# Side-chain replacements in a minibinder against a Nop domain

The target was a Nop domain-containing protein from Thermoprotei, and its sequence here may cover just one domain. The binder was a helical minibinder of 92 residues.

Target sequence: MSISLTRKKVRKAVEKRDLFAAQGVRAIDDIDKTINLFMARLREWYSLHFPELDDLVREHRDYATLVYEIGLRENYAKDKLLKLGFSEGKASRIIEAARKSMGADITEFDIKPIQTLAGIILQLYRLRADIAQYIEEVMREVAPNITALVGPLLGARLISLAGGLDELARLPASTIQVLGAEKALFRALRTGGKPPKHGVIFQYPEIHRAPRWQRGKIARALAGKLAIAARVDAFTGEYIGDQLKEALKKRIEEIKKLYAKPPKRKREEKPRREKPRRRKGKRKR

Starting binder sequence: PTEPQRQFDELVRLFMVGDEIPLAEDFIRFYRENGGNFDAAIAAFRRLTQAKLDEFRDEHPGDDEGYDALYDHYEMIILRLQIAYQIFARHQ

Predicted starting complex, target first:
Amino acid sequence: MSISLTRKKVRKAVEKRDLFAAQGVRAIDDIDKTINLFMARLREWYSLHFPELDDLVREHRDYATLVYEIGLRENYAKDKLLKLGFSEGKASRIIEAARKSMGADITEFDIKPIQTLAGIILQLYRLRADIAQYIEEVMREVAPNITALVGPLLGARLISLAGGLDELARLPASTIQVLGAEKALFRALRTGGKPPKHGVIFQYPEIHRAPRWQRGKIARALAGKLAIAARVDAFTGEYIGDQLKEALKKRIEEIKKLYAKPPKRKREEKPRREKPRRRKGKRKR
Amino acid sequence: PTEPQRQFDELVRLFMVGDEIPLAEDFIRFYRENGGNFDAAIAAFRRLTQAKLDEFRDEHPGDDEGYDALYDHYEMIILRLQIAYQIFARHQ
Repeated sequence: MSISLTRKKVRKAVEKRDLFAAQGVRAIDDIDKTINLFMARLREWYSLHFPELDDLVREHRDYATLVYEIGLRENYAKDKLLKLGFSEGKASRIIEAARKSMGADITEFDIKPIQTLAGIILQLYRLRADIAQYIEEVMREVAPNITALVGPLLGARLISLAGGLDELARLPASTIQVLGAEKALFRALRTGGKPPKHGVIFQYPEIHRAPRWQRGKIARALAGKLAIAARVDAFTGEYIGDQLKEALKKRIEEIKKLYAKPPKRKREEKPRREKPRRRKGKRKR
Repeated sequence: PTEPQRQFDELVRLFMVGDEIPLAEDFIRFYRENGGNFDAAIAAFRRLTQAKLDEFRDEHPGDDEGYDALYDHYEMIILRLQIAYQIFARHQ
């Protein structure tokens, strides 16, 4: 095998910065799963000593911070909690729970490995933030139109699922709409059921915050603009992101007006005859 | 075709995939037939897509979800044509 072919592959990989961003988002997904796994162990382990804390501190990062910075239950003090950013009321509740705790008394020897685990979790949060910043910087350079629409992390996730920016740009809008919902799509194809309305674009705030009957329509609108953005990013080098954002905003506002109320008719009981005949905004553009 | 016309045709096609290619060719034809007047070509294209929407309504009475999806699809294609023209016009 020629050395020339090996050098071309290496240079191509380094030159494809969209693929580096795609790997970054995959790393974030792995870090998130690891944090969840380690936090489940941390909460279970530390609860042998301070079981009441689990219900008082629902945020994983805050919980790990307390275990790492304070450790033993007897070391909890209001001034320490305030310095760590807890509110006066929350701090008072934690202190009272520590005084009344039914957990086991343990030693510095016993808490040390628990605190080490908490420290590793906090380093995973830091690594996650560093990778997210890297993705943002890369995405502003290689996919500014996609980034304008959905931000750098969701944009990189779409690129990752497609296998690259060029690959994403060649997908129809209907495929982009359901990227990341392959399990549900496969099930629908096998059973003849309805395909999913959205995949990872469900992470877009205007979709998951919307009423359920609006989500498919907003997802379709977003996927259409993403198809345009991906083609412009991959093939032209132009920036039209502000125009795409404005067009999307206007369409979402129209959807919210036209479908403000849920479908309240019993269409399920009369599916063939109960579909609305008239639709507000059918000819709007 | 002239070089600017060829460049615009290429840009229009770049924004279309699969089943959309015939619609891209329809628009390119309208653009030529209207002497390179984009607004006139869009007007002709809207008449075509409205005819297709009317045909869908006739063949699928009461399928409002399908009608809305088709309407949204054509409006998205029109947006792509407008963006393609904006990019093309910047390079003239």

The site lay mostly on target helices, with nonpolar residues such as Ile228, Val232 and Phe235 among charged ones such as Lys217, Arg220, Arg231 and Glu238. All structures and changes in binding came from computation, not from measurement. Each trial was built on, and compared with, the best design so far, called the reference.

## 1. F15M/E65D

F15M/E65D likely favored complex formation. The starting binder could not be placed reliably on the target, but this variant could. Its Met15, in helix 1, rested against target Val232, while Asp65, in helix 4, formed a salt bridge with target Lys217. Neither replacement was tested alone, and both entered the reference.

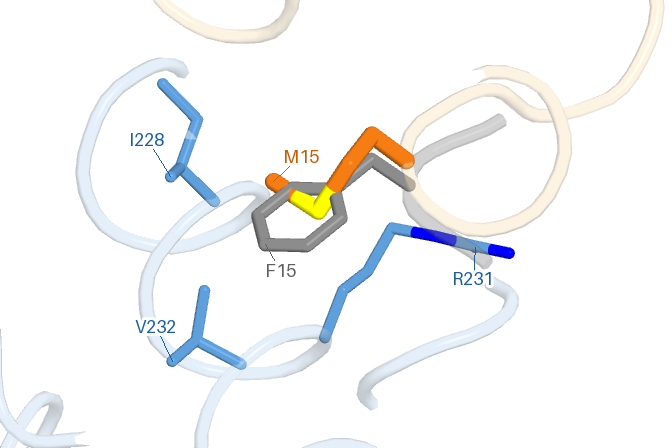
F15M beside target Ile228, Arg231 and Val232, with the old side chain gray, the new one orange and target residues blue. Dashes in these pictures mark polar contacts in a single prediction; a bond that most other predictions lack is treated as absent in the text.

## 2. L79I

L79I appeared highly detrimental to predicted binding. Leu79, in binder helix 4, had leaned on target Ile228, and with isoleucine the complex had no dependable arrangement. Isoleucine is the same size but branches nearer the backbone, which may have spoiled the fit or strained the helix. Leucine stayed.

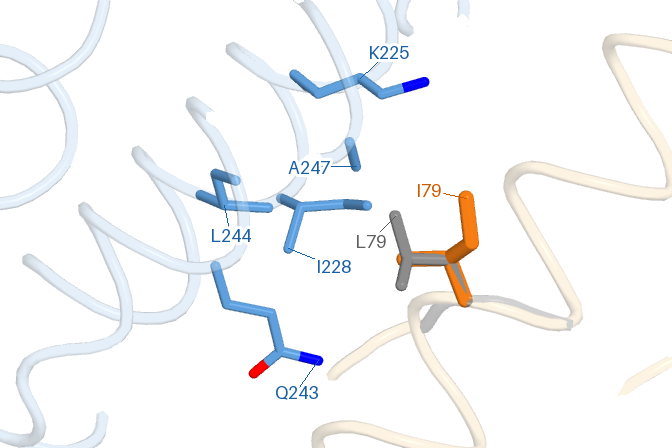
L79I, overlaid on the reference pose, near target Lys225, Ile228 and Leu244.

## 3. R80Y

The R80Y variant's predicted affinity was much higher than that of the reference, which it replaced. Both side chains reached from helix 4 to target Ile228, but tyrosine probably suited this nonpolar spot better, and it removed a positive charge near target Arg231.

As the binder shifted, its Glu20 gained a salt bridge to target Arg231, and its Met15 gained a backbone hydrogen bond to that arginine and contact with target Thr236. Binder Leu14 and Met16 lost their backbone hydrogen bonds to the same arginine, and Met76 left target Lys225.

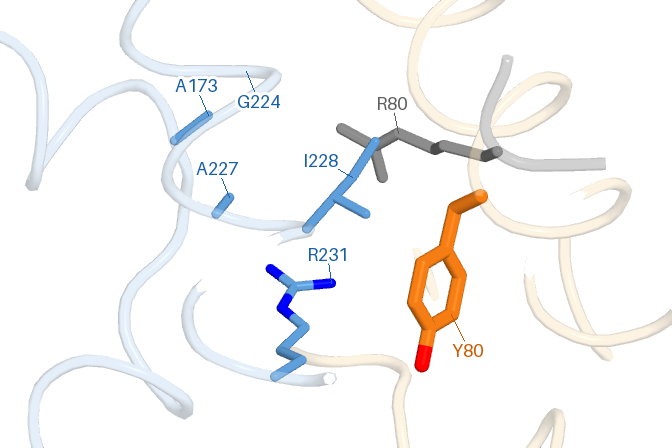
R80Y among target Ala227, Ile228 and Arg231.

## 4. D68N/R90Y

The computed outcome of D68N/R90Y was a large loss of target engagement, so the reference stood. In binder helix 4, Asp68 had paired with target Lys217 and Arg279 and hydrogen-bonded to Tyr259. Neutral Asn68 only grazed target Arg220 and Tyr259, and Tyr90 gave up the Arg90 salt bridge to target Glu238. Binder Asp65 and Met76 also parted from target Lys217 and Ile228, respectively. Lost charge pairing was a plausible cause.

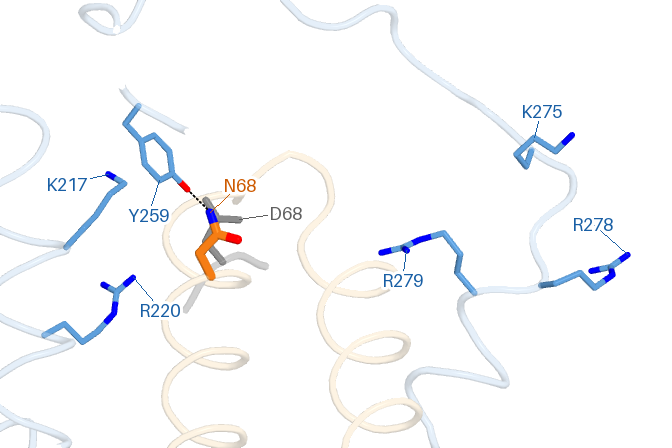
D68N near target Lys217, Arg220, Tyr259 and Arg279.

## 5. R90Y/H91F

The R90Y/H91F mutant was classified as strongly affinity-reducing in the prediction and was dropped. At the end of binder helix 4, Arg90 and His91 had held target Glu238 by a salt bridge and a hydrogen bond. Tyr90 found no lasting partner, while Phe91 lay against target Met1 and Glu238. This packing, even with binder Tyr71 now meeting target Arg251, apparently could not replace polar bonds to a carboxylate.

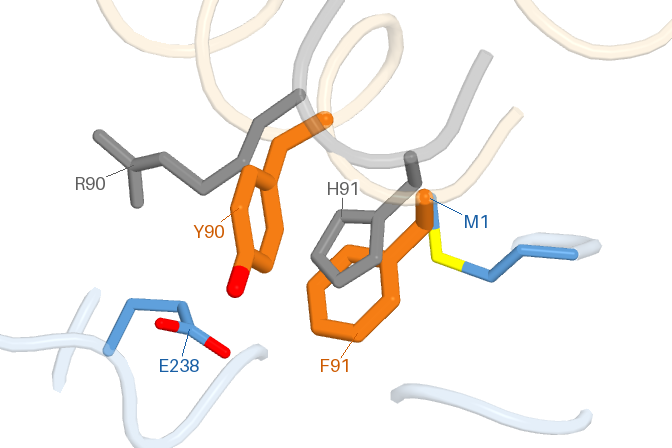
R90Y/H91F with target Met1 and Glu238.

## 6. I83V/Q86H

I83V/Q86H likely disfavored complex formation by a wide margin and was not kept. In binder helix 4, the shorter Val83 retained target Ile240 but no longer reached Gln243, and His86 lost the glutamine's hydrogen bond to that same residue. Binder Met15 also left target Thr236. Releasing target Gln243 may have outweighed new contacts from binder Tyr80 to target Ala227 and Arg231, and from binder His91 to target Glu238.

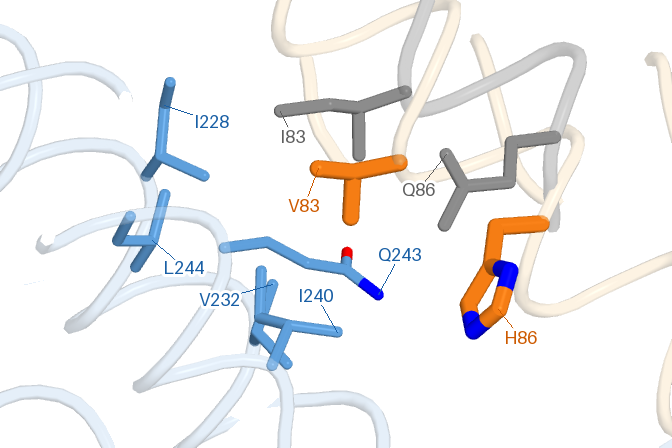
I83V/Q86H facing target Ile240, Gln243 and Leu244.

## 7. D68E/R90Y

D68E/R90Y appeared inconsequential for predicted binding, leaving the reference in place. The binder's longer Glu68 kept target Lys217 and Tyr259 and exchanged Arg279 for salt bridges with Arg220 and Arg251. Tyr90 again lacked the bridge to target Glu238. Either glutamate offset that loss, or the loss mattered little by itself.

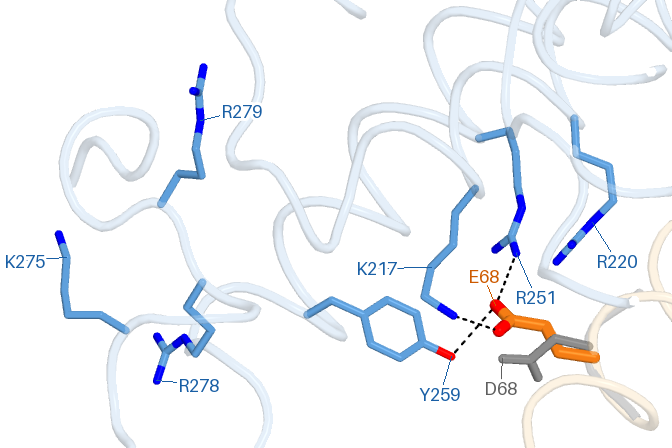
D68E among target Lys217, Arg220, Arg251 and Tyr259.

## 8. M15H/D68E

Seemingly, the M15H/D68E variant's modelled affinity matched that of the reference, which was retained. Binder Glu68 repeated its contacts from trial 7. His15 preserved the backbone hydrogen bond and packing with target Arg231 but traded Val232 and Thr236 for Phe235, and binder Gln7 reached target Met1. The glutamate's wider network again came with no net gain, though histidine could have masked one.

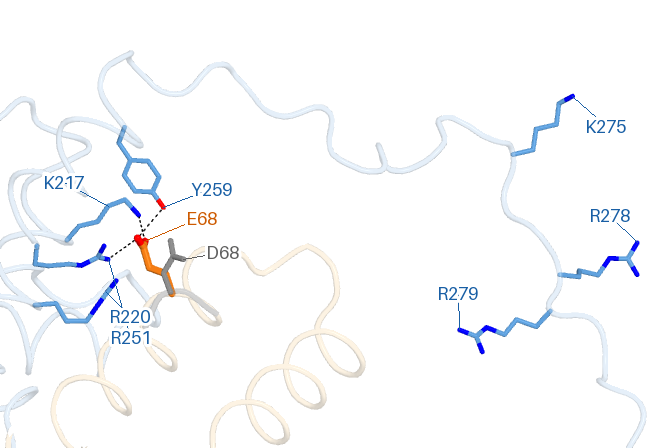
D68E beside target Lys217, Arg220, Arg251 and Arg279.

## 9. H91N

The predicted outcome of H91N for target engagement was essentially no change, and histidine stayed. Binder Asn91 only brushed target Glu238, to which His91 had hydrogen-bonded. That bond therefore seemed dispensable, at least with binder Arg90 present.

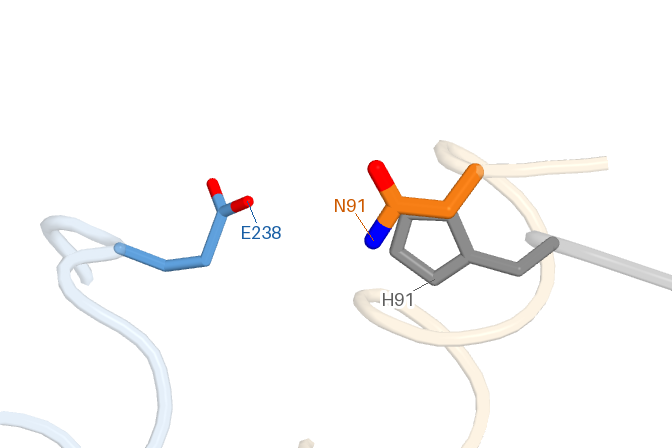
H91N next to target Glu238.

## 10. L11M

The L11M mutant was predicted to be affinity-neutral and was not adopted. Leu11, in binder helix 1, had no persistent contact with the target, and methionine merely skimmed target Ile3. The position probably lay too far toward the rim for this mild replacement to matter.

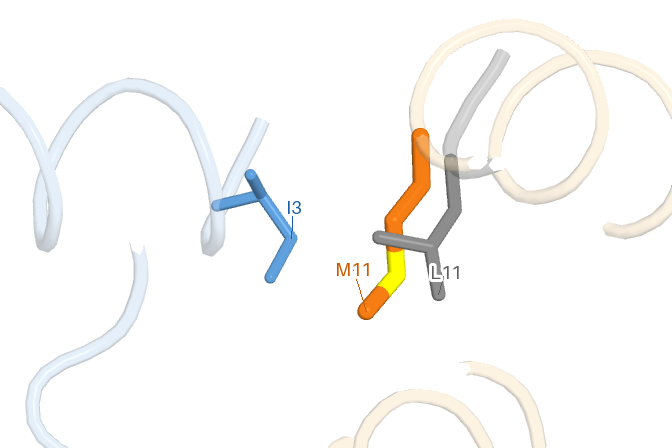
L11M near target Ile3.

## 11. E20Q/M76T

E20Q/M76T likely disfavored complex formation strongly and was discarded. In binder helix 2, Gln20 kept the shape of glutamate without its charge, and the salt bridge to target Arg231 vanished. In helix 4, Thr76 still met target Gly224 and Ile228, and Tyr71 gained target Arg251. The missing bridge was the visible loss, but threonine, shorter and less suited to helices than methionine, may also have contributed.

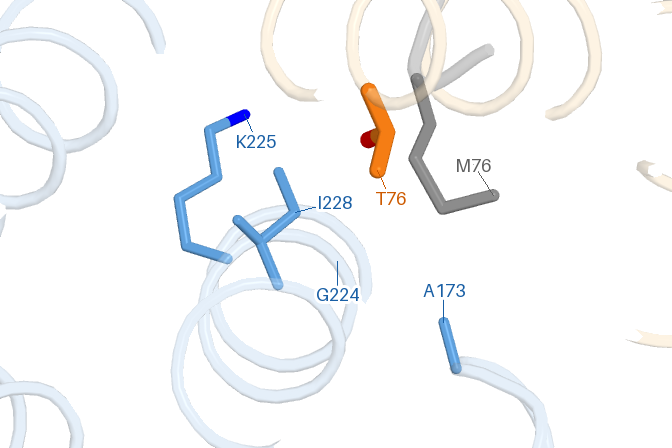
M76T opposite target Gly224, Lys225 and Ile228.

## 12. L14W/M76T

L14W/M76T appeared detrimental to modelled binding, so the reference held. In binder helix 1, Trp14 settled against target Phe235, which leucine had scarcely reached. Thr76 kept the methionine's partners, and binder Tyr71 again met target Arg251. These contacts did not explain the decline. Threonine's presence in this and the previous loss cast suspicion on it without isolating it.

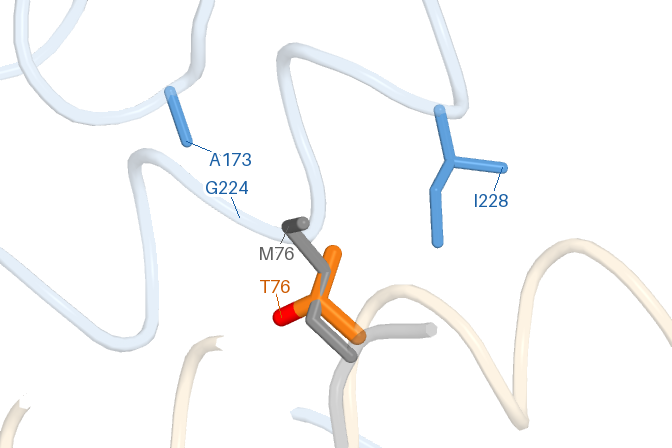
M76T with target Ala173, Gly224 and Ile228.

## 13. D68K/I87K

The D68K/I87K variant's expected affinity was far lower than that of the reference, and it was set aside. No reliable placement emerged, so only the old contacts offered clues. Lysine at binder position 68 would have faced like charges on target Lys217 and Arg279, while the other lysine replaced the helix 4 isoleucine that had rested on target Glu238. Repulsion was a reasonable but unproven explanation.

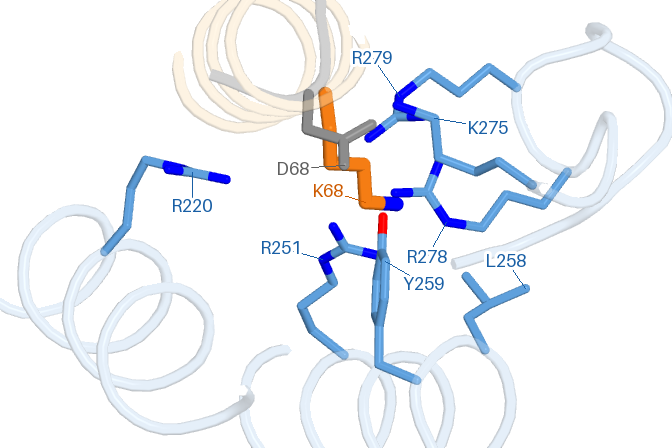
D68K, overlaid on the reference pose, near target Arg220, Arg251, Tyr259 and Arg279.

## 14. L14F

L14F likely left complex formation unaffected, and the reference remained. Binder Phe14 met target Phe235 and made a backbone hydrogen bond to Arg170. Binder Tyr71 gained target Arg251, while Met15 lost target Thr236. These gains and losses may have cancelled.

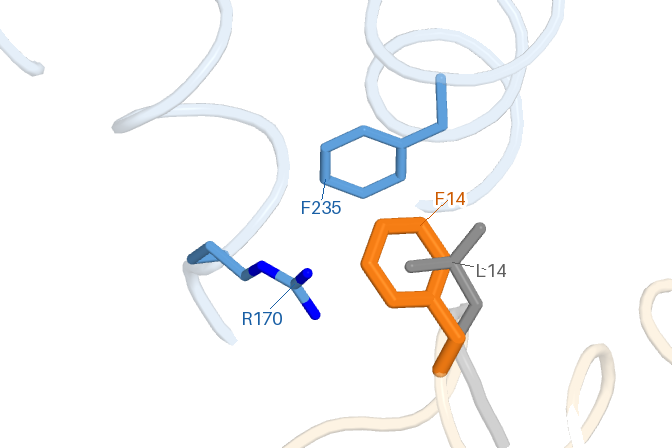
L14F beside target Arg170 and Phe235.

## 15. M16Y/I87N

The computed outcome of M16Y/I87N was a large loss of engagement, and neither replacement was kept. Binder loop position 16 stayed at the fringe of target Arg231, and Asn87 still touched target Glu238. Elsewhere, binder Met15 lost target Thr236, and binder Val17 lost target Arg231. A bulkier loop residue or a more polar position 87 may have unsettled the fit.

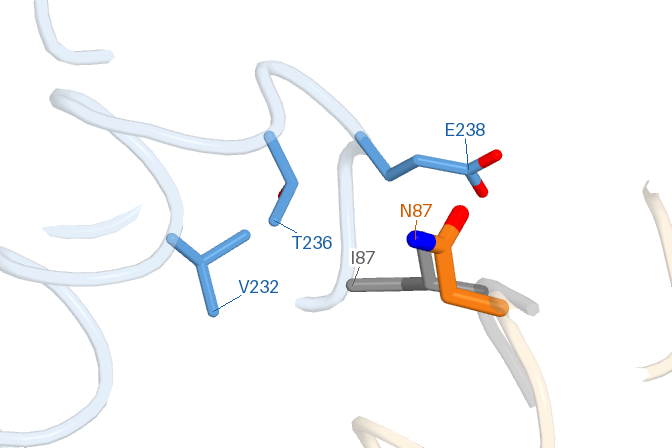
I87N near target Val232, Thr236 and Glu238.

## 16. R57E/D64P

The prediction classed the R57E/D64P mutant as affinity-neutral, so the reference was unchanged. Position 57, in binder helix 3, had no stable partner on the target with either charge, and Pro64, in helix 4, gave up only a faint contact with target Arg273. The shifted complex also tolerated binder Asp68 leaving target Lys217 and binder Ile83 leaving target Gln243, suggesting that neither contact was essential.

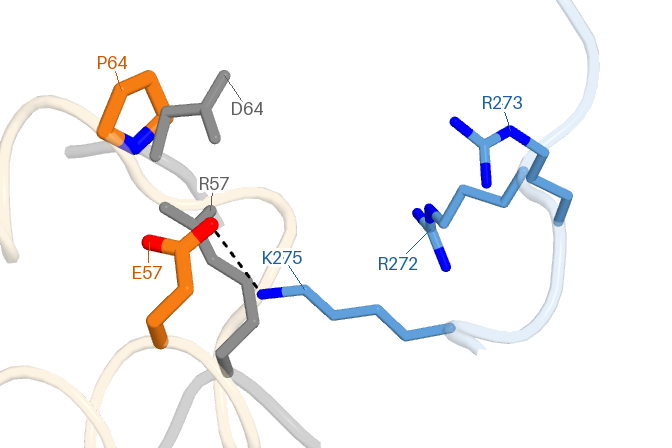
R57E/D64P with target Arg272, Arg273 and Lys275.

## 17. L14F/Y80L

L14F/Y80L appeared beneficial to predicted binding and became the reference. Binder Leu80 kept the tyrosine's contact with target Ile228. The changes seen in trial 14 recurred, with binder Phe14 now also touching target Ser4. Because L14F alone had been neutral, the gain pointed to Y80L, at least alongside Phe14. A compact aliphatic side chain may have fitted target Ile228 better than a ring.

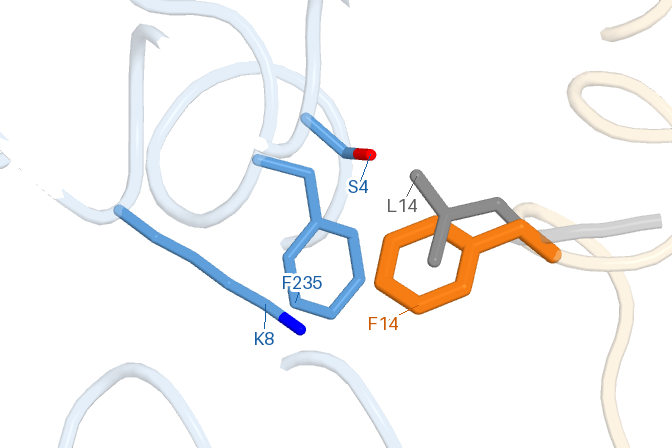
L14F among target Ser4, Lys8 and Phe235.

## The resulting design and the target's preferences

The best design came from trial 17. It carried L14F/F15M/E65D/R80L relative to the start and was predicted to bind far better, with a confidently modelled interface.

Final binder sequence: PTEPQRQFDELVRFMMVGDEIPLAEDFIRFYRENGGNFDAAIAAFRRLTQAKLDEFRDEHPGDDDGYDALYDHYEMIILLLQIAYQIFARHQ

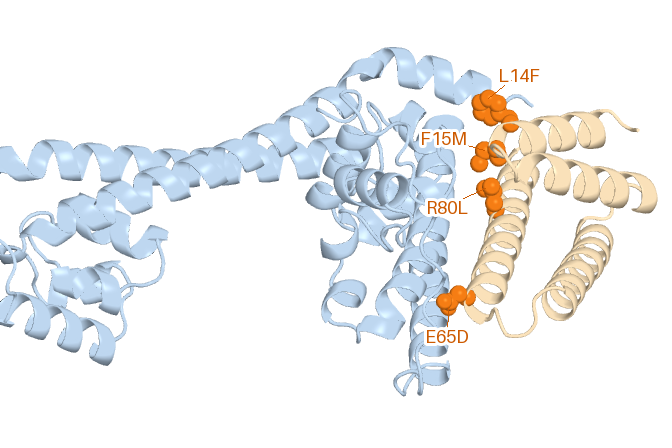
The final complex, with the target pale blue, the binder pale orange and side chains that differ from the start as orange spheres.

The predictions favored a nonpolar core along binder helix 4: Met76, Leu79 and Leu80 around target Ile228, followed by Ile83 at target Ile240 and Ile87 at target Thr236 and Glu238. Position 80 did better with tyrosine than arginine, and better again with leucine in the Phe14 background. Binder Phe14, Met15 and Val17 covered the patch around target Arg231 and Phe235, where positions 14 and 15 allowed some variation.

Around this core, the predictions favored complementary charge. Binder Glu20 paired with target Arg231, while Asp65, Asp72 and either acid at position 68 faced target Lys217, Arg220 and Arg251. Favored designs also kept binder Gln86 and offered target Glu238 a polar partner at position 90 or 91.

The clearest replacement to avoid was isoleucine at binder position 79. On the weaker evidence of paired replacements, the predictions also disfavored removing the acid at 20 or 68, placing threonine at 76, shortening 83, making 87 polar, and making both 90 and 91 bulky aromatics.